The target is a bacterial DUF2914 domain-containing protein.

Target sequence: MCEGIKDHRPRDEAIVFSIRLGSIYCFTDFEPVPDKTNIYHRWFIRDKLRTERKLPVKPARWSTFSKIRLLKGDKGPWRVEITDQQGIIFQTLRFSVTD

Starting nanobody binder, numbered sequentially along the chain: EVQLVESGGGLVQPGRSLTLSCAASGFSFSLYRKGWYRQAPGKQRELVAAISGRSTYYADSVKGRFTISRDNAKNSIYLQMNSLRPEDTALYYCALERLLRLRGGYNPFDYWGQGTQVTVSS

Here is the predicted structure of the unmutated complex.
């Protein structure tokens, strides 16, 4: 789940974040992990890919996260696609950034 | 992106054999359970055989007659069907089930081919 905190665990399922937070975190927890592999956090703003983070996961359970620094002009609709190594989506997390 | 293509179906007489093939693209087989399913007219789709790691599964109705195998280098799975019977007549699908799971997320995954018809008739 995406959050405007540095904590690795979900704290808030808010759909709207203030741009004044400076950063947004996406935390994901995988279980089971059958073999070592990579997953991706693909961050989009206004339907354009902003960044893609390749994150290793290891057996038997693995928590990982990525972070995006909010810049000027980053208000608007965002999503994070969480995918396996082949690009197949586990979940899409949507949120908005406002004042 | 993800594509499963079955082949090898056809019309055969009872007692004959067929080999079904399924070629997959874009997959790491170690992260997926691989299976063959079938659906006869008016019946629910049923699992026929599956392979995951070194373990195999066969439905009771095909045990001893059908063999699932894989070729990781060709990203393919196979179903050898021997001693075919009229009740084996069905549309046969290969499928992949993702074993890697996101906790607390929505994980709705099987990938399916389009199917290949097997008809066993005299």
């Amino acid at each position: 789940m995406c959050e405007g905190i540095k904590d690795h665990r979900p704290r808030d399922e808010a759909i709207v974040f203030s741009i004044r937070l400076g950063s947004i975190y996406c935390f994901t927890d995988f279980e089971p992990v059958p073999d070592k592999t990579n997953i991706y956090h693909r961050w989009f703003i206004r339907d354009k890919l902003r960044t893609e983070r390749k994150l290793p996961v290891k057996p038997a359970r693995w928590s990982t996260f990525s972070k995006i620094r909010l810049l000027k002009g980053d208000k608007g609709p965002w999503r994070v696609e969480i995918t396996d190594q082949q690009g197949i989506i586990f979940q899409t997390l949507r949120f908005s950034v406002t004042d | 992106e993800v594509q499963l293509v079955e082949s090898g179906g056809g019309l055969v007489q009872p007692g004959r054999s067929l080999t079904l093939s399924c070629a997959a693209s874009g997959f790491s087989f170690s992260l997926y359970r691989k299976g063959w399913y079938r659906q006869a007219p008016g019946k629910q789709r049923e699992l026929v055989a599956a392979i995951s790691g070194r373990s195999t599964y066969y439905a009771d109705s095909v045990k001893g007659r059908f063999t699932i195998s894989r070729d990781n280098a060709k990203n393919s799975i196979y179903l050898q069907m021997n001693s075919l019977r009229p009740e084996d007549t069905a549309l046969y699908y290969c499928a992949l089930e993702r074993l890697l799971r996101l906790r607390g997320g929505y994980n709705p995954f099987d990938y399916w081919g389009q199917g290949t018809q097997v008809t066993v008739s005299s």

All structures and binding outcomes here are computed predictions, not measurements.

Adding p.Leu99Gly to the binder should make binding weaker. In the starting design, our first reference, Leu99 sits in CDR3, the third binding loop, and rests against the target's Pro34. Glycine removes that side chain and frees the backbone, and either effect could explain why the mutant has no reliably predicted position on the target.

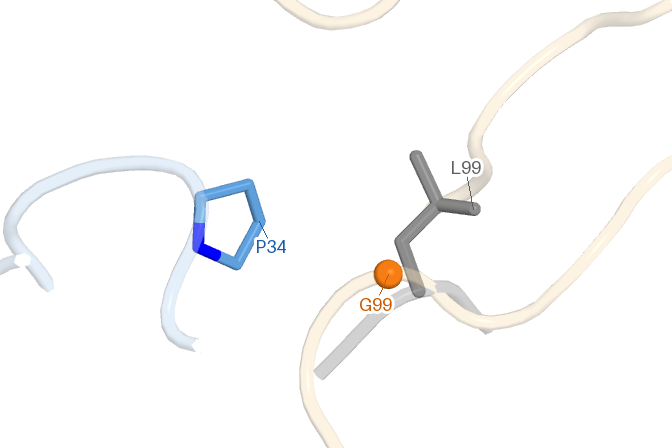
The p.Leu99Gly swap beside target Pro34, with the old side chain in gray, the new one in orange and the target in blue. Throughout, dashed lines are the polar contacts of just the one model drawn; only those that persist from model to model count as bonds in the text.

The combination of p.Leu100Trp, p.Arg101Gln and p.Leu102Met within CDR3 is predicted to strongly disfavor binding. In the reference, the two leucines share a hydrophobic patch around target Phe30 and Phe90, while Arg101 hydrogen-bonds, backbone to backbone, with target Glu31 and Pro32. The mutant cannot be placed with confidence. Its new side chains may fit the patch poorly, but their effects cannot be separated.

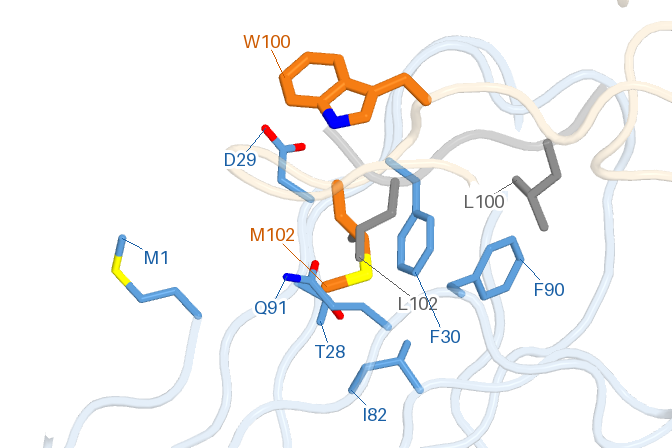
The p.Leu100Trp and p.Leu102Met swaps, with target residues including Thr28, Phe30, Ile82 and Phe90.

Bottom line on p.Ser30Asp: poorer predicted binding. Binder Ser30, in CDR1, only grazes the target's Asp35. How the mutant would sit is uncertain, but aspartate would bring one negative charge near another, so repulsion is a reasonable inference.

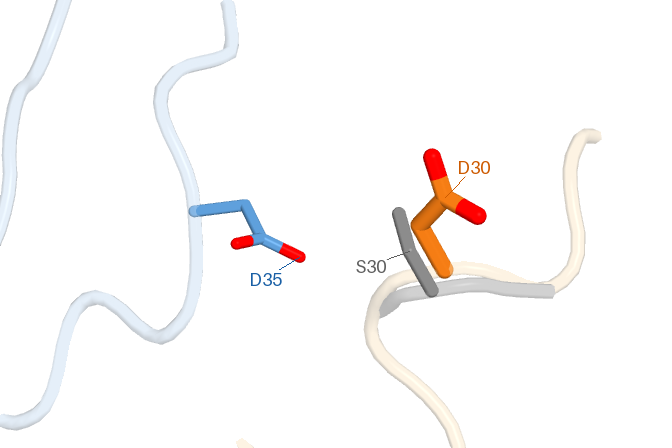
The p.Ser30Asp mutant overlaid on the reference pose, next to target Asp35.

After p.Phe27Asn and p.Leu100Tyr, binding of the target is expected to deteriorate sharply. Binder Phe27, in CDR1, just brushes target Gln86, whereas Leu100 nestles among target Phe30, Val33, Pro34 and Phe90. No dependable complex emerges. Tyrosine's ring and hydroxyl may suit that nonpolar site badly, though the CDR1 swap could also contribute.

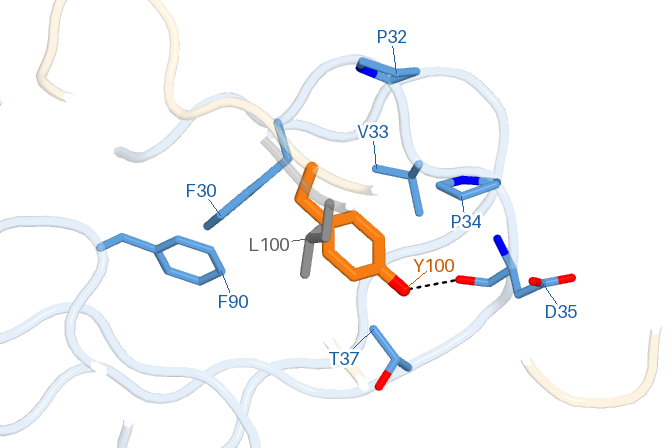
The p.Leu100Tyr swap, with target residues including Phe30, Val33, Pro34 and Phe90.

Introducing p.Tyr32Asn and p.Arg103Glu into the binder greatly decreases its predicted affinity. Tyr32, in CDR1, lies at the fringe of target Asp84, Gln86 and Ile88. Arg103, in CDR3, forms salt bridges with target Asp29 and Glu31, despite the target's positive Arg61 nearby. Reversing its charge plausibly turns those attractions into repulsion, although the mutant's placement is unresolved and neither swap is tested alone.

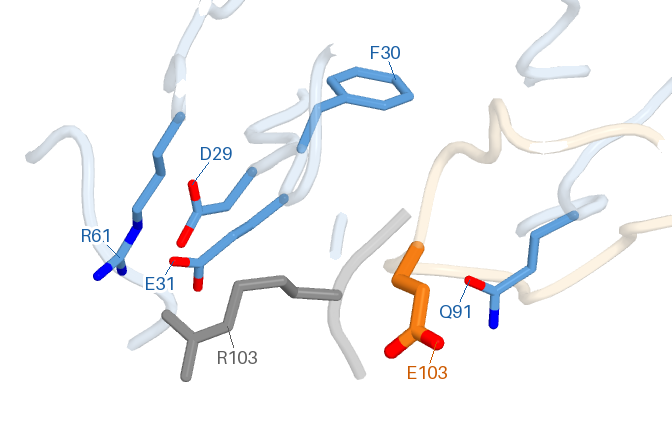
The p.Arg103Glu swap overlaid on the reference pose, near target Asp29, Glu31 and Arg61.

The p.Leu99Trp form of the binder is modelled to grip the target far less tightly. Leucine's contact with target Pro34 gives way to an uncertain binding arrangement. Since both glycine and tryptophan do worse here, the position seems to need enough side chain to reach the proline without crowding it.

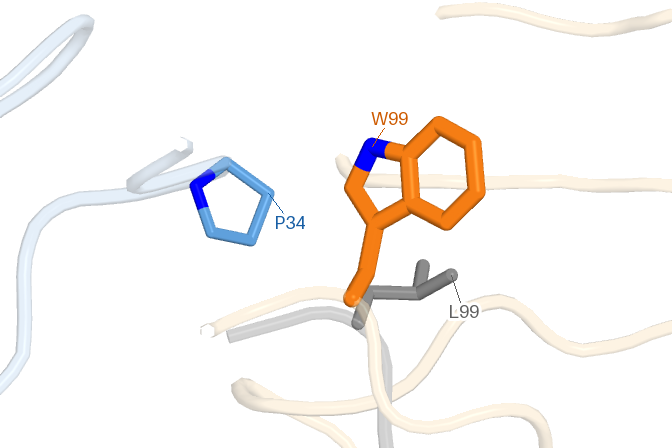
The p.Leu99Trp swap beside target Pro34.

Adding p.Leu100Asp to the binder should make binding much weaker. This swap isolates the leucine that lies against target Phe30, Val33, Pro34 and Phe90, and it leaves no trustworthy model of the complex. Aspartate is not far from leucine in shape, so the likely cost is stripping water from a charge that these nonpolar neighbors cannot satisfy.

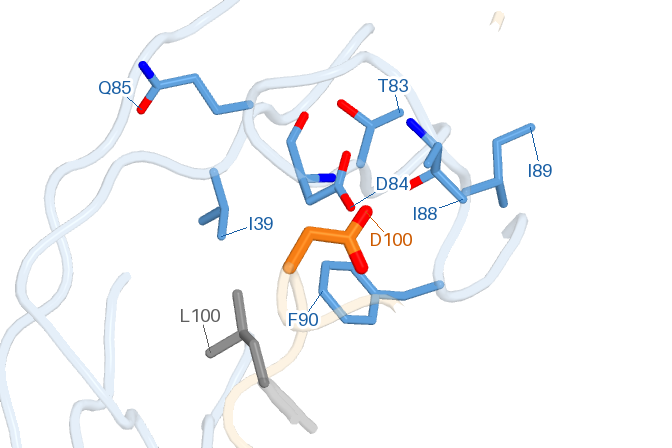
The p.Leu100Asp mutant overlaid on the reference pose, with target residues including Ile39, Asp84, Ile88 and Phe90.

Together, p.Phe27Thr, p.Ser30His and p.Leu102Phe within the binding loops are predicted to strongly disfavor binding. The two CDR1 residues make only glancing contact in the reference, with target Gln86 and Asp35, while Leu102 fits against target Thr28, Phe30, Ile82 and Phe90. A rigid aromatic ring may be too bulky there, but three swaps and an unsettled pose leave the cause open.

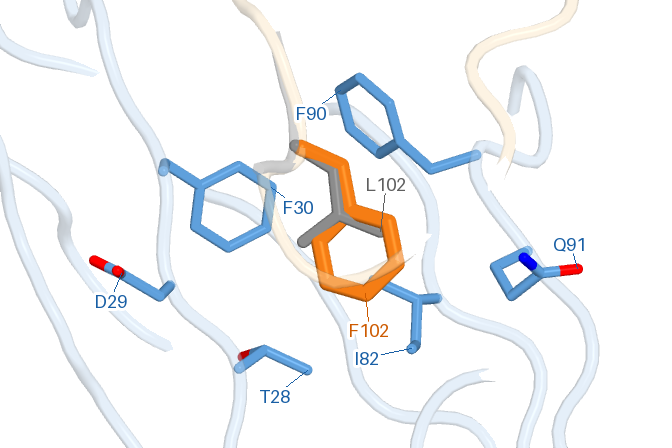
The p.Leu102Phe swap, with target residues including Thr28, Phe30, Ile82 and Phe90.

Bottom line on p.Leu102Ser: much poorer predicted binding. Serine is small and polar, and probably cannot cover the surface of target Phe30, Ile82 and Phe90 as leucine does. This swap alone is enough to leave the binder without a convincing position on the target.

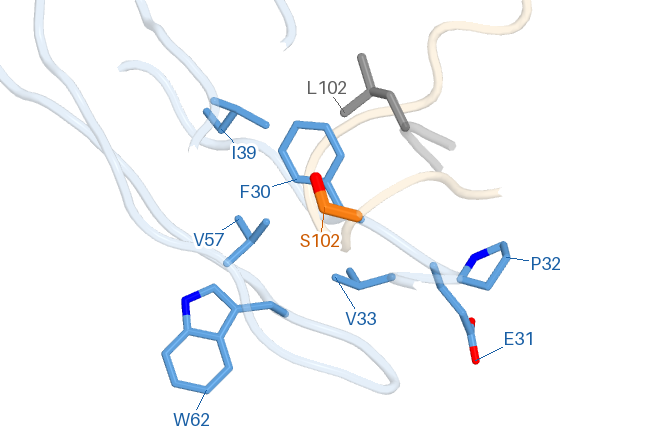
The p.Leu102Ser mutant overlaid on the reference pose, with target residues including Phe30, Val33, Ile39 and Trp62.

After p.Tyr32Asp, p.Leu100Ile and p.Arg103Tyr, computed binding deteriorates severely. The mutant's pose is unreliable, but the reference suggests a possible cost for each swap. Aspartate brings negative charge near target Asp84, isoleucine branches differently against the hydrophobic patch, and tyrosine cannot form salt bridges with target Asp29 and Glu31. The starting design remains the reference.

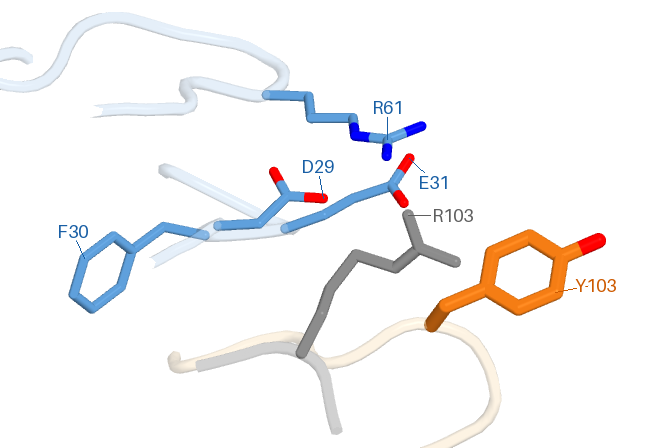
The p.Arg103Tyr swap overlaid on the reference pose, with target Asp29, Phe30, Glu31 and Arg61.

Introducing p.Tyr111Ala into the binder increases its predicted affinity. Tyr111, at the end of CDR3, leans on target Ile88, whereas alanine makes no lasting contact. New packing appears elsewhere: binder Phe27 with target Gln86, binder Leu31 with target Asp35, and binder Arg98 with target Asp84. Removing the ring may let the loops settle differently. This mutant becomes the reference.

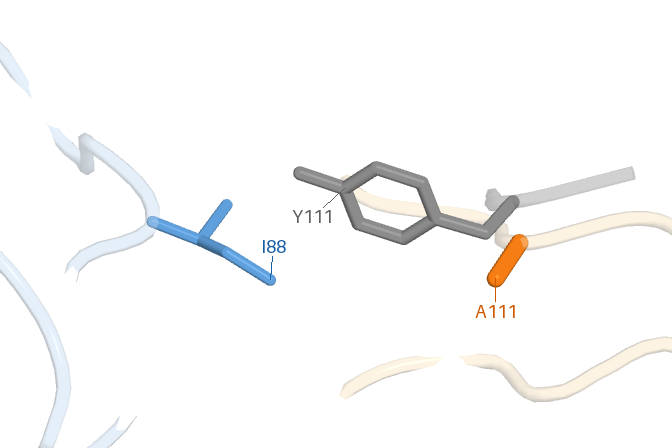
The p.Tyr111Ala swap beside target Ile88.

The form carrying p.Lys34Gln, p.Pro108Arg and p.Ala111Tyr is expected to grip the target more tightly than that reference. Binder positions 34, in CDR1, and 108, in CDR3, have no persistent target contact before or after. The restored Tyr111 only skims target Gln86 and Ile88, and binder Phe27 loses its packing against Gln86. These contacts do not explain the gain, which might come from altered loop shape. All three swaps carry forward, undoing the alanine swap.

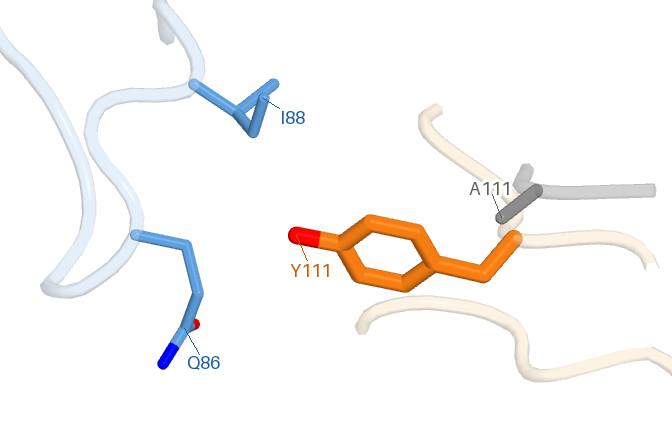
The p.Ala111Tyr swap, with target Gln86 and Ile88.

Adding p.Ser52Glu and p.Gly105Asn to the binder should make binding tighter. In CDR3, Gly105 scarcely reaches target Phe90 and Gln91, but asparagine hydrogen-bonds to the backbone of Phe90. Its amide suits the polar backbone groups available on a strand. Binder position 52, in CDR2, makes no stable contact as either residue. The new bond is a plausible contributor, though the swaps are not tested separately, and both enter the reference.

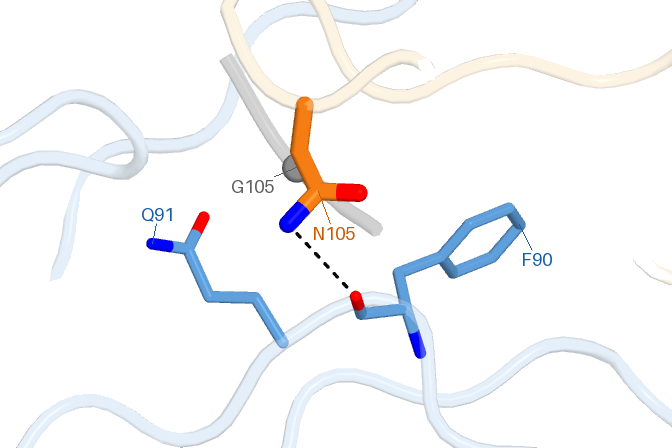
The p.Gly105Asn swap, with target Phe90 and Gln91.

The pairing of p.Phe27Asn in CDR1 with p.Gly104Thr in CDR3 has a roughly neutral influence on predicted binding. Where Gly104 brushes target His8, threonine packs against target Asp7 and hydrogen-bonds to it, and binder Asn107 gains contact with target Phe90. Meanwhile, target Gln86 loses its packing with binder Val2, its hydrogen bond to the backbone of binder Gly26 and its light contact with position 27. The gains and losses may cancel, and neither swap is kept.

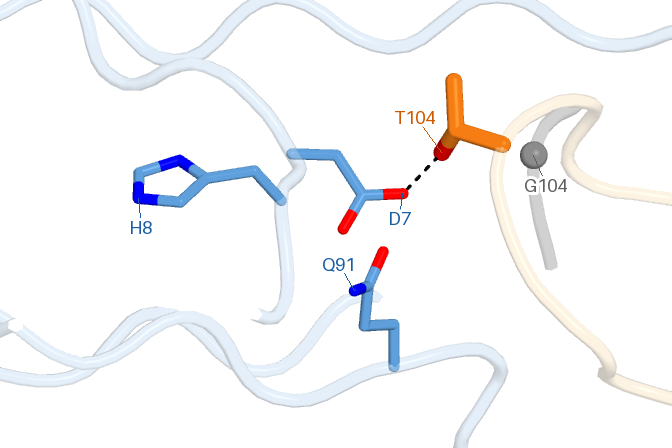
The p.Gly104Thr swap, with target Asp7, His8 and Gln91.

Bottom line on p.Gly53Ser, p.Asn105Ser and p.Phe109Tyr: poorer predicted binding. Binder position 53, in CDR2, has no steady contact either way. In CDR3, Ser105 keeps the hydrogen bond to the backbone of target Phe90, and Tyr109 rests on target Ile88 as phenylalanine does. The contacts therefore do not account for the decline, and the reference stands.

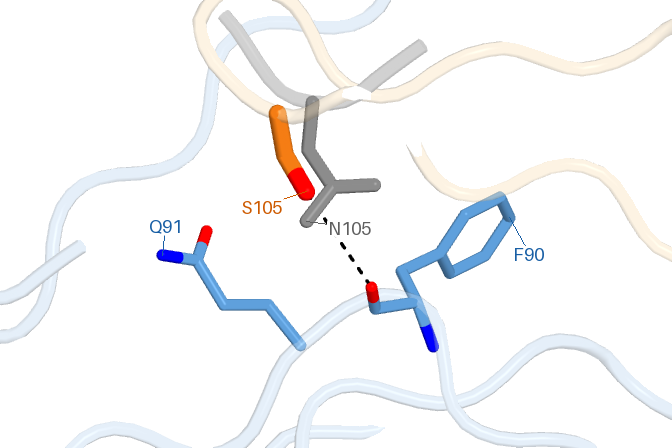
The p.Asn105Ser swap, with target Phe90 and Gln91.

After p.Leu102Gln, binding of the target is predicted to deteriorate greatly. In the current reference, Leu102 touches target Thr28, Phe30, Ile82, Phe90 and Gln91, while the mutant has no well-defined placement. Glutamine is much closer to leucine in size than serine is, so the two results together suggest that this site needs nonpolar character as well as volume.

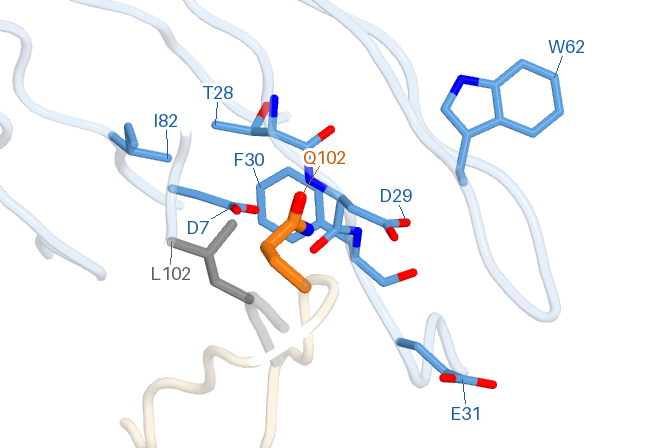
The p.Leu102Gln mutant overlaid on the reference pose, with target residues including Thr28, Phe30 and Ile82.

Introducing p.Ser30Arg, p.Arg103Tyr and p.Asn105Asp into the binder sharply decreases its computed affinity. All three alter polar contacts: Ser30 now hydrogen-bonds to target Asp35, Arg103 pairs with target Asp29 and Glu31, and Asn105 bonds to the backbone of target Phe90. Tyrosine lacks arginine's charge, and aspartate's side chain cannot donate a hydrogen bond as asparagine's can. Either could matter, but no reliable complex is predicted and no single swap can be blamed.

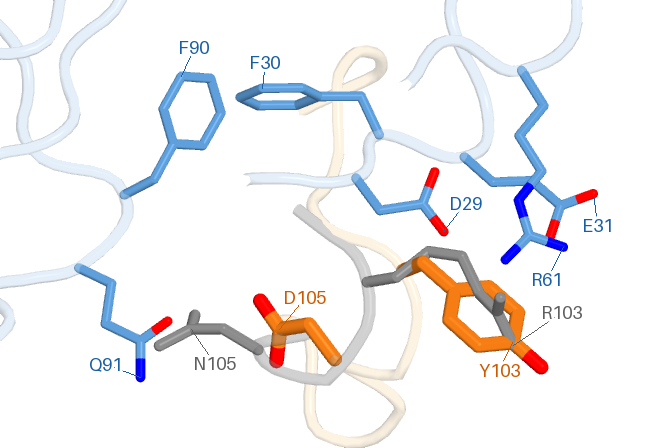
The p.Arg103Tyr and p.Asn105Asp swaps, with target residues including Asp29, Glu31, Arg61 and Phe90.

The p.Leu100Arg form of the binder is expected to grip the target far less tightly. A long, charged side chain replaces the leucine among target Phe30, Val33, Pro34 and Phe90, and the binder's position becomes uncertain. Aspartate fares similarly, so this patch appears to reject charge of either sign.

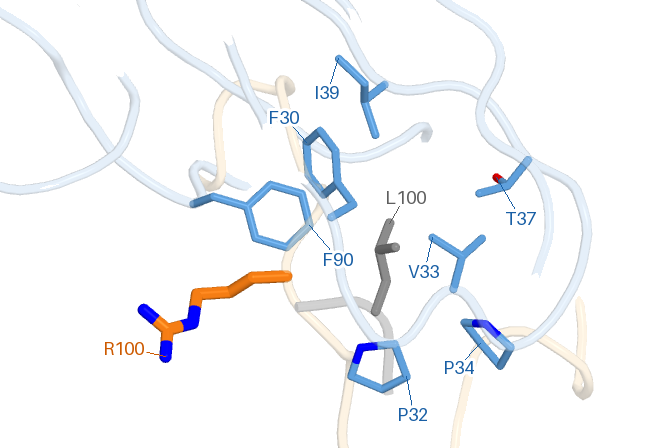
The p.Leu100Arg mutant overlaid on the reference pose, with target residues including Phe30, Val33, Pro34 and Phe90.

The best design overall carries p.Lys34Gln, p.Ser52Glu, p.Gly105Asn and p.Pro108Arg, with position 111 back at its original tyrosine. It is predicted to bind far better than the starting design, and its interface is modelled with confidence.

Final binder sequence: EVQLVESGGGLVQPGRSLTLSCAASGFSFSLYRQGWYRQAPGKQRELVAAIEGRSTYYADSVKGRFTISRDNAKNSIYLQMNSLRPEDTALYYCALERLLRLRGNYNRFDYWGQGTQVTVSS

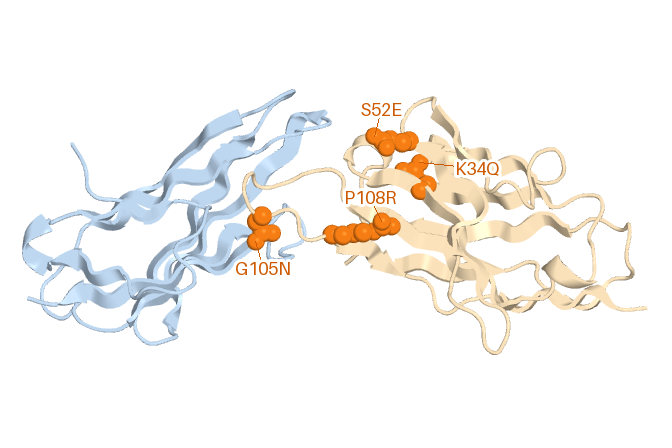
The whole final complex, with the target in pale blue, the binder in pale orange and the side chains that differ from the start as orange spheres.

Against this target, the predictions favor a binder whose CDR3 carries most of the interface. They favor medium-sized, nonpolar side chains at its center: Leu100 and Leu102 on the patch around target Phe30 and Phe90, and Leu99 against target Pro34. These three leucines have the clearest support, because single swaps at each weaken predicted binding.

Around them, the best model uses polar contacts. Binder Arg101 and Arg103 pair their backbones with the target's, Arg103 forms salt bridges with target Asp29 and Glu31, and Arg98 forms one with target Asp84, which argues for positive charge at binder positions 98 and 103. At the edges, binder Ser30 and Asn105 supply neutral hydrogen-bonding groups, while Leu31 and Phe109 add nonpolar packing. The predictions also favor keeping binder Gln34, Glu52 and Arg108, although these make no steady contact and, like Asn105, are supported only in combination with other swaps.

The predictions disfavor charge at binder position 100, polar side chains at 102, very small or very large residues at 99, and an acid at 30 facing target Asp35. Aromatic rings at 100 or 102 and replacements for Arg103 also look best avoided, though that evidence comes only from mutants with several swaps.